# Swap by swap: a minibinder against a cyanobacterial putative thioesterase

The target is a putative thioesterase domain-containing protein from Cyanobacteriota.

Target sequence: MTSDCTAVEQYLHEHIPISAAMAVTVSAIHPQVILSVPLQPNINHRQTGFGGSISTLAILSAWTFVHIQLQPLPKPYRIVIQDNSVEYLQPVTSDFEARCASPSPETWQRFLKILQRKGKSRIQLAAEVYAVDQLVGTFTGNYVALDIQKA

Starting binder sequence: LEKLFVGKSPEEYAKAYLDLAEKYLNGSLELTKSFFKDYDKFSYRFDKGIKKDPSVSDEIKKRYEKLDILQDDEYDKYNGQNKKYDKIVNQ

In silico complex, binder last:
Amino acid sequence: MTSDCTAVEQYLHEHIPISAAMAVTVSAIHPQVILSVPLQPNINHRQTGFGGSISTLAILSAWTFVHIQLQPLPKPYRIVIQDNSVEYLQPVTSDFEARCASPSPETWQRFLKILQRKGKSRIQLAAEVYAVDQLVGTFTGNYVALDIQKA
Amino acid sequence: LEKLFVGKSPEEYAKAYLDLAEKYLNGSLELTKSFFKDYDKFSYRFDKGIKKDPSVSDEIKKRYEKLDILQDDEYDKYNGQNKKYDKIVNQ
């Protein structure tokens, strides 16, 4: 784990405490954001992956992508999820991870320049959840970033 | 679309595109998903290159800036997004 992954992981646990309860680790931030969890704290009553943990991990993966990309900018931004959709494809019987799909350069550039011009912008992001190499879930979410000082 | 602009200067290319995009955004042409995707590609090229080219007039740069804001607003209307954003921001 790189020092950047460790710093992001510590930030998530400190500011989003449920991520610590889920034992989220940041497995990668480049070229793709990958968040991982062990199965044990994330089980349901049938001893498979809890749907809420699967959804939350996917939500956090895309949130983390936006957070990392906006962090070097001089202005503080608040990032909130507006809505999302998750599809659960398979029972999850092992440790699992969410992999955030990077948006196209065109989509990211539009998001960022509108955020800087208007103090708010939206972006749709996608992620996939894997148990080892098996696709077990898909996610799309609409995120809003807000310039805290323009509220 | 690139075929239509082969051999044009950055100024001529940008002017031609902005003239067309304006017709979509002012309601003279019907807005489509393909227009918005195509506009994003133009906008990326503009911001990365044309905007920084000293041969491109300030008039074209100012036209682009205004139209780009309008495009963002029209995209939100087209997808029904504005009311959701206002609700989140105002809470």
């Amino acid at each position: 784990m790189t020092s950047d992954c460790t710093a992001v992981e510590q930030y998530l646990h400190e500011h989003i405490p449920i991520s610590a309860a889920m034992a989220v680790t940041v497995s990668a931030i480049h070229p793709q954001v990958i968040l991982s969890v062990p199965l044990q704290p994330n089980i349901n009553h049938r001893q498979t992956g809890f749907g809420g943990s699967i959804s939350t991990l996917a939500i956090l993966s895309a949130w983390t992508f936006v957070h990392i990309q906006l962090q070097p900018l001089p202005k503080p931004y608040r990032i909130v999820i507006q809505d999302n959709s998750v599809e659960y494809l398979q029972p999850v019987t092992s440790d699992f991870e969410a992999r955030c799909a990077s948006p196209s350069p065109e989509t990211w550039q539009r998001f960022l320049k509108i955020l800087q011009r208007k103090g708010k912008s939206r972006i749709q992001l996608a992620a996939e959840v894997y148990a080892v190499d098996q696709l077990v879930g898909t996610f799309t979410g609409n995120y809003v970033a807000l310039d805290i000082q323009k509220a | 679309l690139e075929k239509l602009f082969v051999g044009k200067s950055p100024e001529e290319y940008a002017k031609a595109y902005l003239d067309l995009a304006e017709k979509y955004l002012n309601g003279s042409l019907e807005l489509t998903k393909s227009f918005f995707k195509d506009y994003d590609k133009f906008s990326y090229r503009f911001d990365k290159g044309i905007k920084k080219d000293p041969s491109v007039s300030d008039e074209i740069k100012k036209r682009y800036e205004k139209l780009d804001i309008l495009q963002d607003d029209e995209y939100d209307k087209y997808n029904g997004q504005n009311k959701k954003y206002d609700k989140i921001v105002n809470q």

All structures and binding effects here are model predictions, so experiments could tell a different story.

## Step 1: Y44K

Given Y44K, the variant is expected to bind less well than its parent, the best design so far. Y44, on binder helix 2, lies against target P105, E106 and Q109, whereas the lysine variant has no reliable bound structure. A flexible, charged side chain is probably a poor substitute for a broad ring on this patch. The starting design remains the parent.

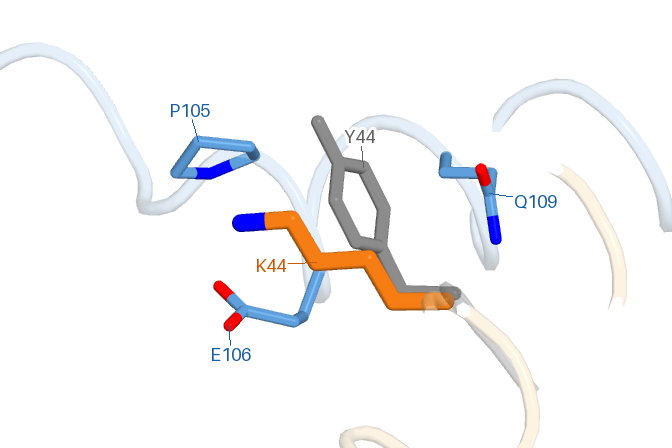
Y44K beside target P105, E106 and Q109, with the old side chain gray, the new one orange and target residues blue. Each close-up shows one of several predicted models, with close polar atoms joined by dashes; some don't hold up in repeat predictions, and the text doesn't count them.

## Step 2: Y44Q, D68A, D76K

The Y44Q, D68A, D76K variant is predicted to bind less strongly and is dropped. Besides the ring at 44, it gives up the helix 3 carboxylate of D68, which forms salt bridges with target K113 and R117. Binder D76 has no stable contact at this stage. No dependable pose emerges, and the blame cannot be divided among the swaps.

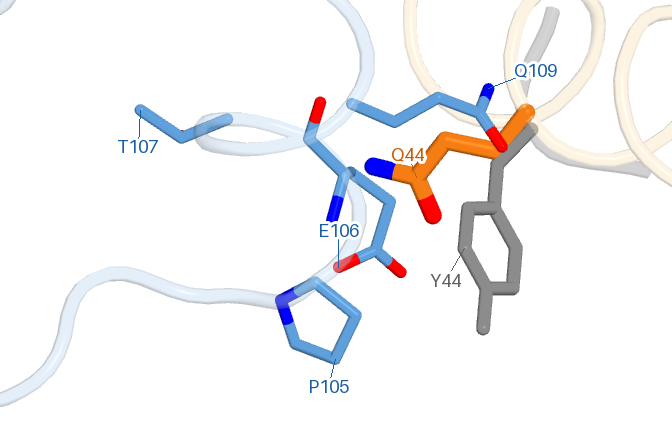
Y44Q overlaid on the parent's pose, near target P105, E106, T107 and Q109.

## Step 3: D40N, Y75K, Q81N

With D40N, Y75K and Q81N, the modelled binder appears to bind less tightly, so the parent stays. In the parent, D40 pairs with target R110, Y75 only grazes that arginine, and loop residue Q81 has no lasting contact. The variant's placement is uncertain, and any of the swaps could be responsible.

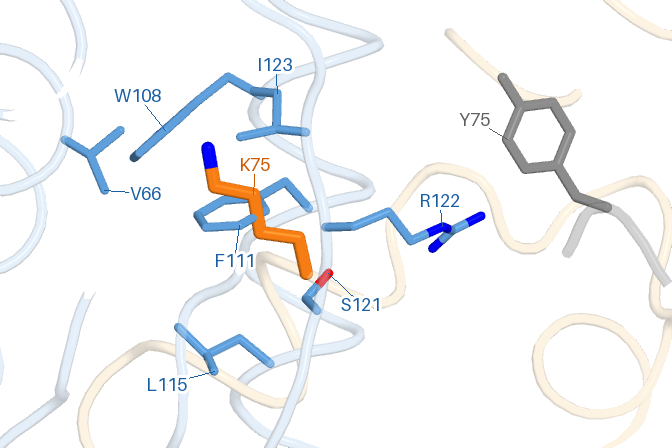
Y75K overlaid on the parent's pose, with target residues including W108, F111, L115 and R122.

## Step 4: D40N

Carrying D40N alone, the binder is predicted to attach far more firmly, and it becomes the new parent. On helix 2, aspartate rests against target R110 and forms a salt bridge with it. Asparagine keeps that packing, hydrogen bonds to R110 and also meets target E106.

Why would losing a salt bridge help? Plausibly, a neutral amide can engage the arginine without repelling the nearby glutamate. The result also suggests that the loss in step 3 involves Y75K, Q81N or both.

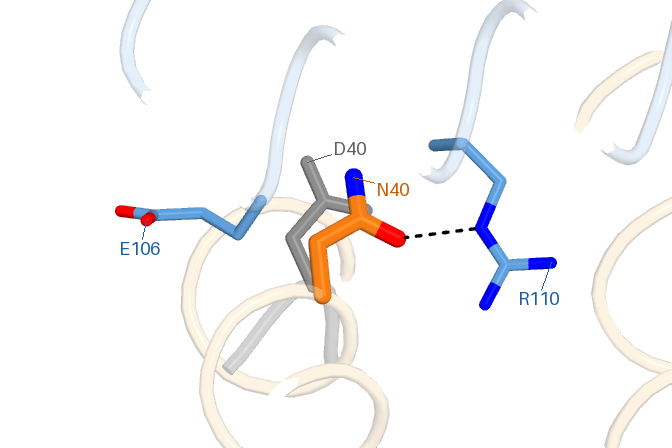
D40N next to target E106 and R110.

## Step 5: I88V

Given I88V, the variant is expected to fall short of the parent in binding, and it is set aside. This loop position touches target Q82 in the starting design, but neither the current parent's isoleucine nor the smaller valine holds a consistent contact. The contacts do not explain the loss.

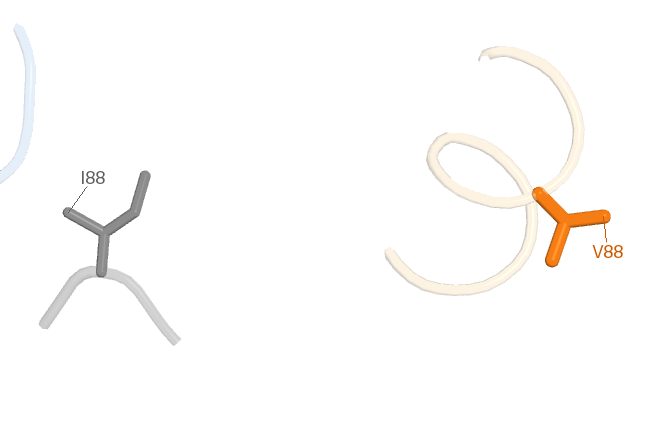
I88V, with no target residue near enough to draw.

## Step 6: T32S, K33E, I88V

The T32S, K33E, I88V variant is predicted to bind more strongly and takes over as parent. Binder positions 32, in a loop, and 33, on helix 2, have no persistent target contact before or after, while V88 just brushes target K120.

K33E makes the binder more negative, which might suit a site rich in lysine and arginine. That is only a guess, since the swaps arrive together and I88V alone is unfavorable in step 5.

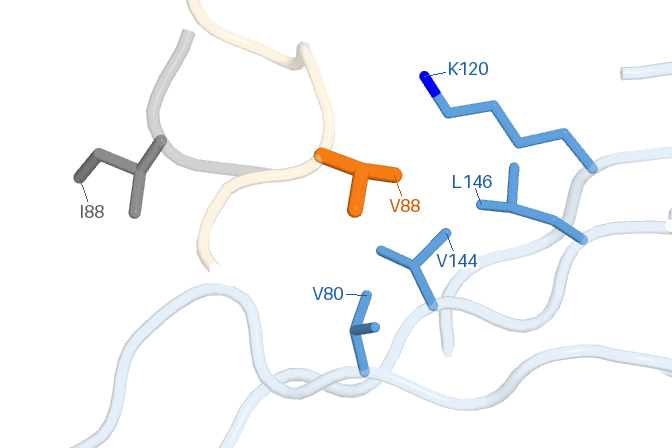
I88V with target V80, K120, V144 and L146.

## Step 7: K83E

With K83E, the binder appears in the prediction to bind far less tightly, and the swap is rejected. Neither side chain at this loop position engages the target steadily, but contacts shift elsewhere. Binder Q81 and K84 pick up target Q82, and binder Y85 meets target K120. Meanwhile, binder N40 leaves target E106, binder S43 loses its hydrogen bond to target Q109, and binder D68 loses its backbone hydrogen bond with target R117.

The loop seems to gain at the helices' expense, and extra negative charge is evidently no general recipe.

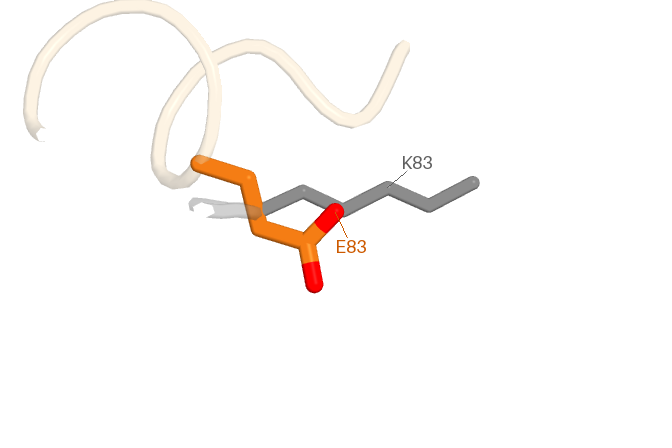
K83E, with no target residue within drawing range.

## Step 8: Y44R, I69Y, K87H

Carrying Y44R, I69Y and K87H, the binder is expected to attach far less firmly, leaving the parent in place. The swaps remove the ring lying on target P105, E106 and Q109, enlarge the residue against target R117, and alter a glancing contact with target Q82. No trustworthy pose results. This fits the earlier losses on replacing Y44, without isolating that swap.

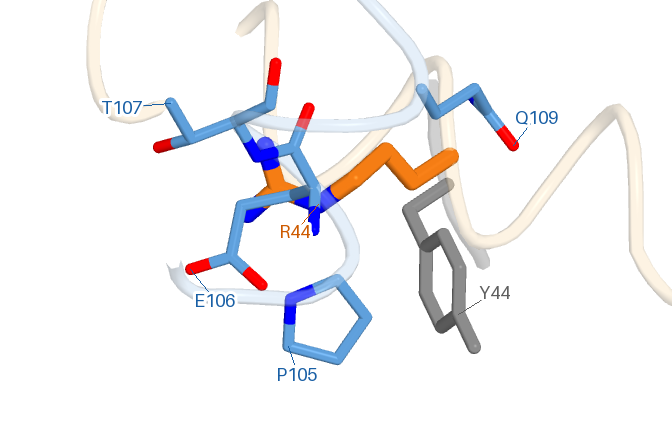
Y44R overlaid on the parent's pose, near target P105, E106, T107 and Q109.

## Step 9: V89E

Given V89E, predicted binding falls far short of the parent's, and the swap is discarded. In the binder's loop, valine sits against target Q82, while glutamate instead forms a salt bridge with target K120. Binder Y75 gains packing with target I114, but binder S43 again loses its hydrogen bond to target Q109. An exposed ion pair may be too little compensation for what is lost.

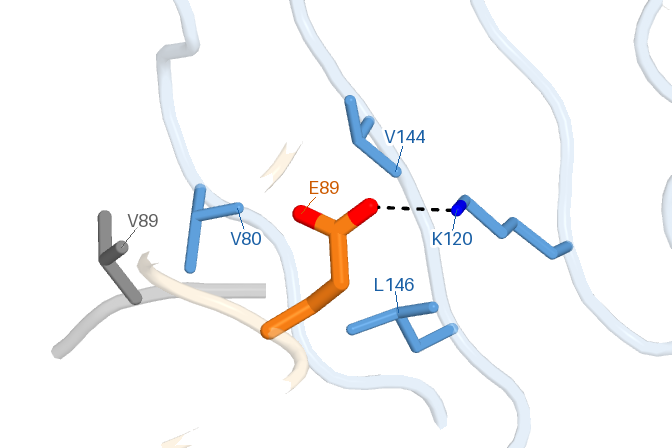
V89E with target V80, K120, V144 and L146.

## Step 10: I69K

The I69K variant is computed to bind much less strongly and is not kept. I69, on helix 3, leans on target R117, and the lysine variant cannot be placed with confidence. A likely reason is that isoleucine offers the arginine a nonpolar surface, whereas lysine brings a like charge next to it.

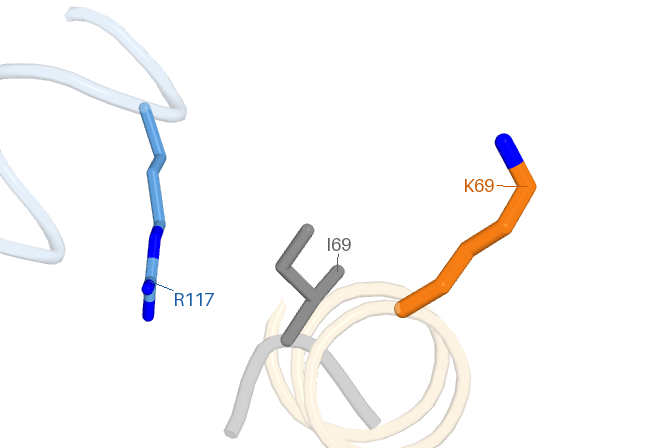
I69K overlaid on the parent's pose beside target R117.

## Step 11: N26K, R45N, V88I

With N26K, R45N and V88I, the modelled binder appears to bind less tightly, so the parent stands. Binder positions 26, on helix 1, and 45, on helix 2, lack stable target contacts in both designs. Restoring I88 removes the faint touch on target K120, which is too little to explain the outcome.

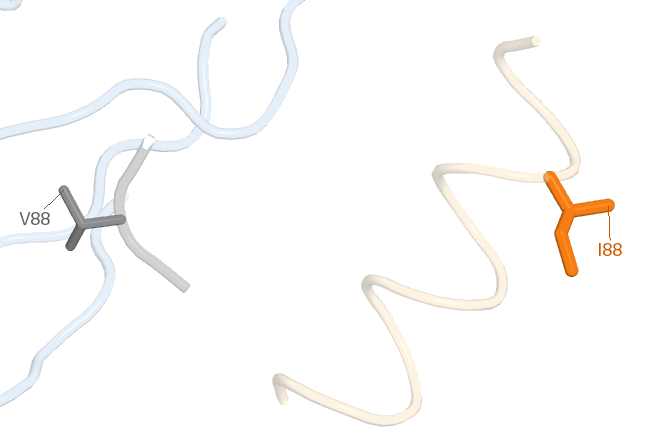
V88I, with no target residue close enough to show.

## Step 12: S43G

Carrying S43G, the binder is predicted to attach far less firmly, and the swap is dropped. The parent's S43 hydrogen bonds to target Q109, R110 and K113, while the variant has no well-defined pose. Glycine removes the hydroxyl and also tends to loosen helices, so both the polar network and helix 2 itself may suffer.

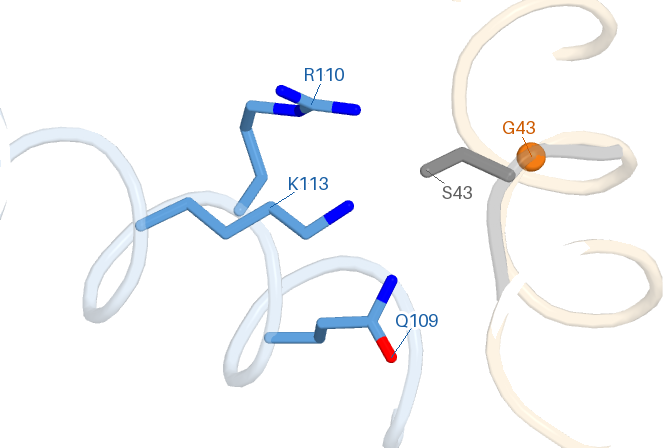
S43G overlaid on the parent's pose, with target Q109, R110 and K113.

## Step 13: D47L, D68Y, D72G

Given D47L, D68Y and D72G, the variant is expected to trail the parent badly in binding and is rejected. Binder D47 hydrogen bonds to target Q109 and pairs with target K113. Binder D68 forms salt bridges with target R110, K113 and R117, and binder D72 pairs with the same arginines while resting on target I114. The variant yields no reliable complex, plausibly because this basic surface loses its acidic partners, though the individual costs are unresolved.

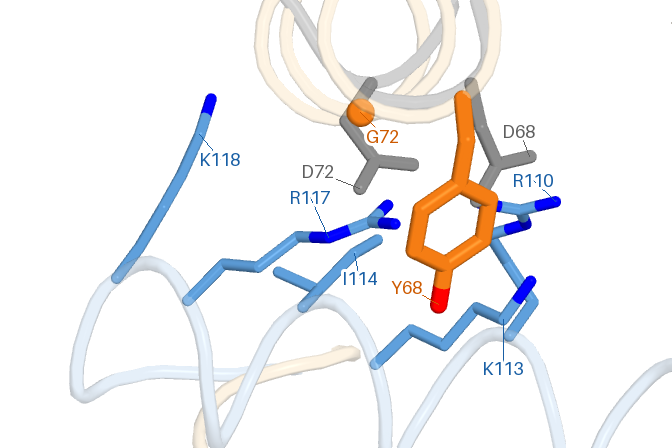
D68Y and D72G overlaid on the parent's pose, with target R110, K113, I114, R117 and K118.

## Step 14: D86W

The D86W variant is predicted to bind far less strongly, so D86 stays. This loop aspartate forms a salt bridge with target R122. Tryptophan lies against target K120 and V144 instead, and binder N40 loses its packing with target E106. The added bulk apparently cannot make up for the charge pair and the disturbance elsewhere.

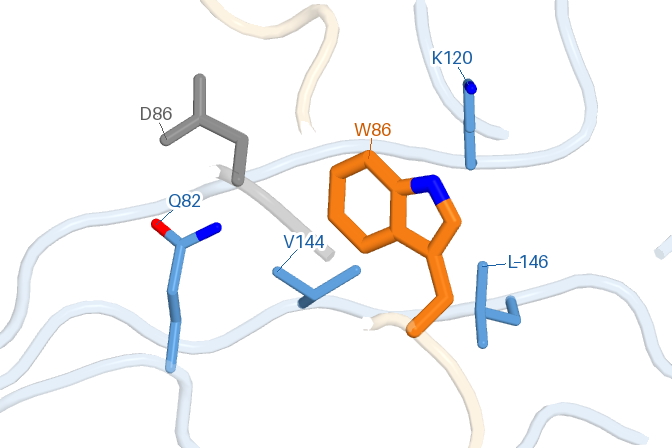
D86W with target Q82, K120, V144 and L146.

## Step 15: D76G

With D76G, the modelled binder appears to bind much less tightly, and the parent is retained. Although D76 has no regular partner in the starting design, it pairs with target K118 in the current parent. The glycine variant's position is uncertain. Losing the charge, making helix 3 more flexible, or both could account for this.

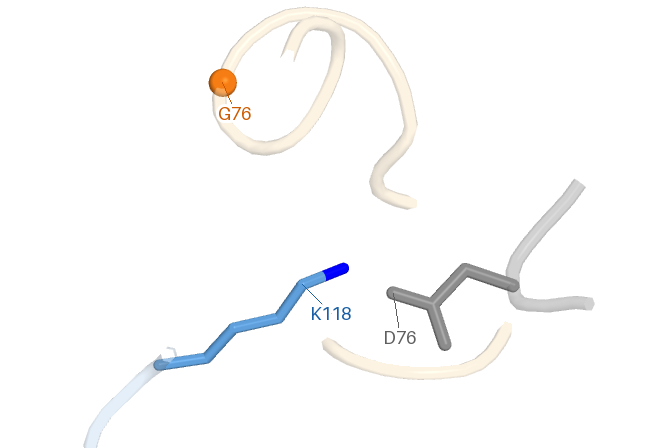
D76G overlaid on the parent's pose beside target K118.

## Step 16: D68Y

Carrying D68Y alone, the binder is expected to attach far less firmly, and the swap is not kept. This isolates part of step 13 and is enough to leave the pose unresolved. A bulky, neutral tyrosine presumably cannot replace a compact carboxylate among target R110, K113 and R117. A need for that charge also fits the loss with the D68A combination in step 2.

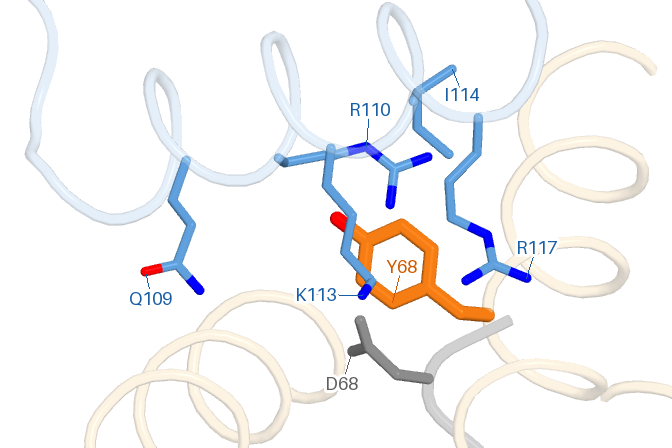
D68Y with target Q109, R110, K113, I114 and R117.

## Step 17: D73E, V88M, V89F

Given D73E, V88M and V89F, the variant is expected to fall far below the parent in binding and is discarded. In the parent, D73 pairs with target K118, V88 skims target K120, and V89 rests on target Q82. Each swap preserves charge but adds size, so crowding is possible. Without a dependable pose or separate tests, the cause stays open.

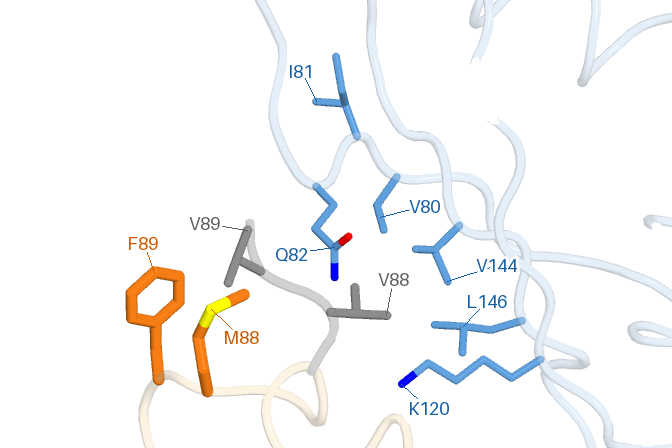
V89F and V88M overlaid on the parent's pose, with target V80, I81, Q82, K120, V144 and L146.

## Step 18: S43E

The S43E variant is predicted to bind far less strongly, so the parent is unchanged. Serine hydrogen bonds to target Q109, R110 and K113, and despite those positive neighbors, glutamate gives no convincing bound structure. Taken with S43G, this suggests that the position needs a small hydrogen-bonding side chain, with glycine offering too little and glutamate reaching too far.

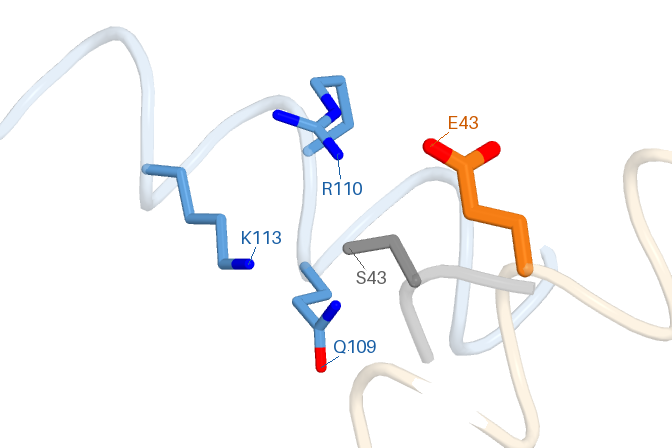
S43E overlaid on the parent's pose, with target Q109, R110 and K113.

## The final design and what the target wants

The best design is the parent from step 6, carrying T32S, K33E, D40N and I88V. It is predicted to bind far better than the start, and its interface is modelled with confidence.

Final binder sequence: LEKLFVGKSPEEYAKAYLDLAEKYLNGSLELSESFFKDYNKFSYRFDKGIKKDPSVSDEIKKRYEKLDILQDDEYDKYNGQNKKYDKVVNQ

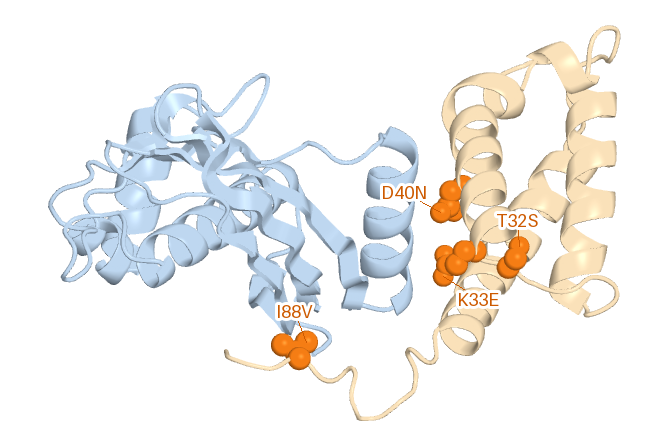
The whole final complex, with the target pale blue, the binder pale orange and side chains that differ from the start as orange spheres.

The predictions favor a binder that presents well-placed acids to the target's basic helix, at R110, K113, R117 and K118. Binder D47, D68, D72, D73 and D76 supply them, supported by hydrogen bonds from Y64 and Q71. Single swaps back the importance of D68 and D76, while the other acids in this set change only in combinations.

On binder helix 2, the favored residues are a neutral amide at 40, near target E106 and R110, a small hydroxyl at 43, and tyrosine at 44 against target P105, E106 and Q109. On helix 3, nonpolar I69 suits target R117. In the binder's loop, the predictions prefer aspartate at 86 for target R122 and valine at 89 for target Q82. Binder S32, E33 and V88 are supported only as a group.

The changes to avoid, going by these predictions, are lysine at binder positions 44 or 69, glycine at 43 or 76, and large aromatics in place of D68 or D86. Glutamate at 43, 83 or 89 is also strongly disfavored, so even against this positive surface, an acid is expected to help only where it fits.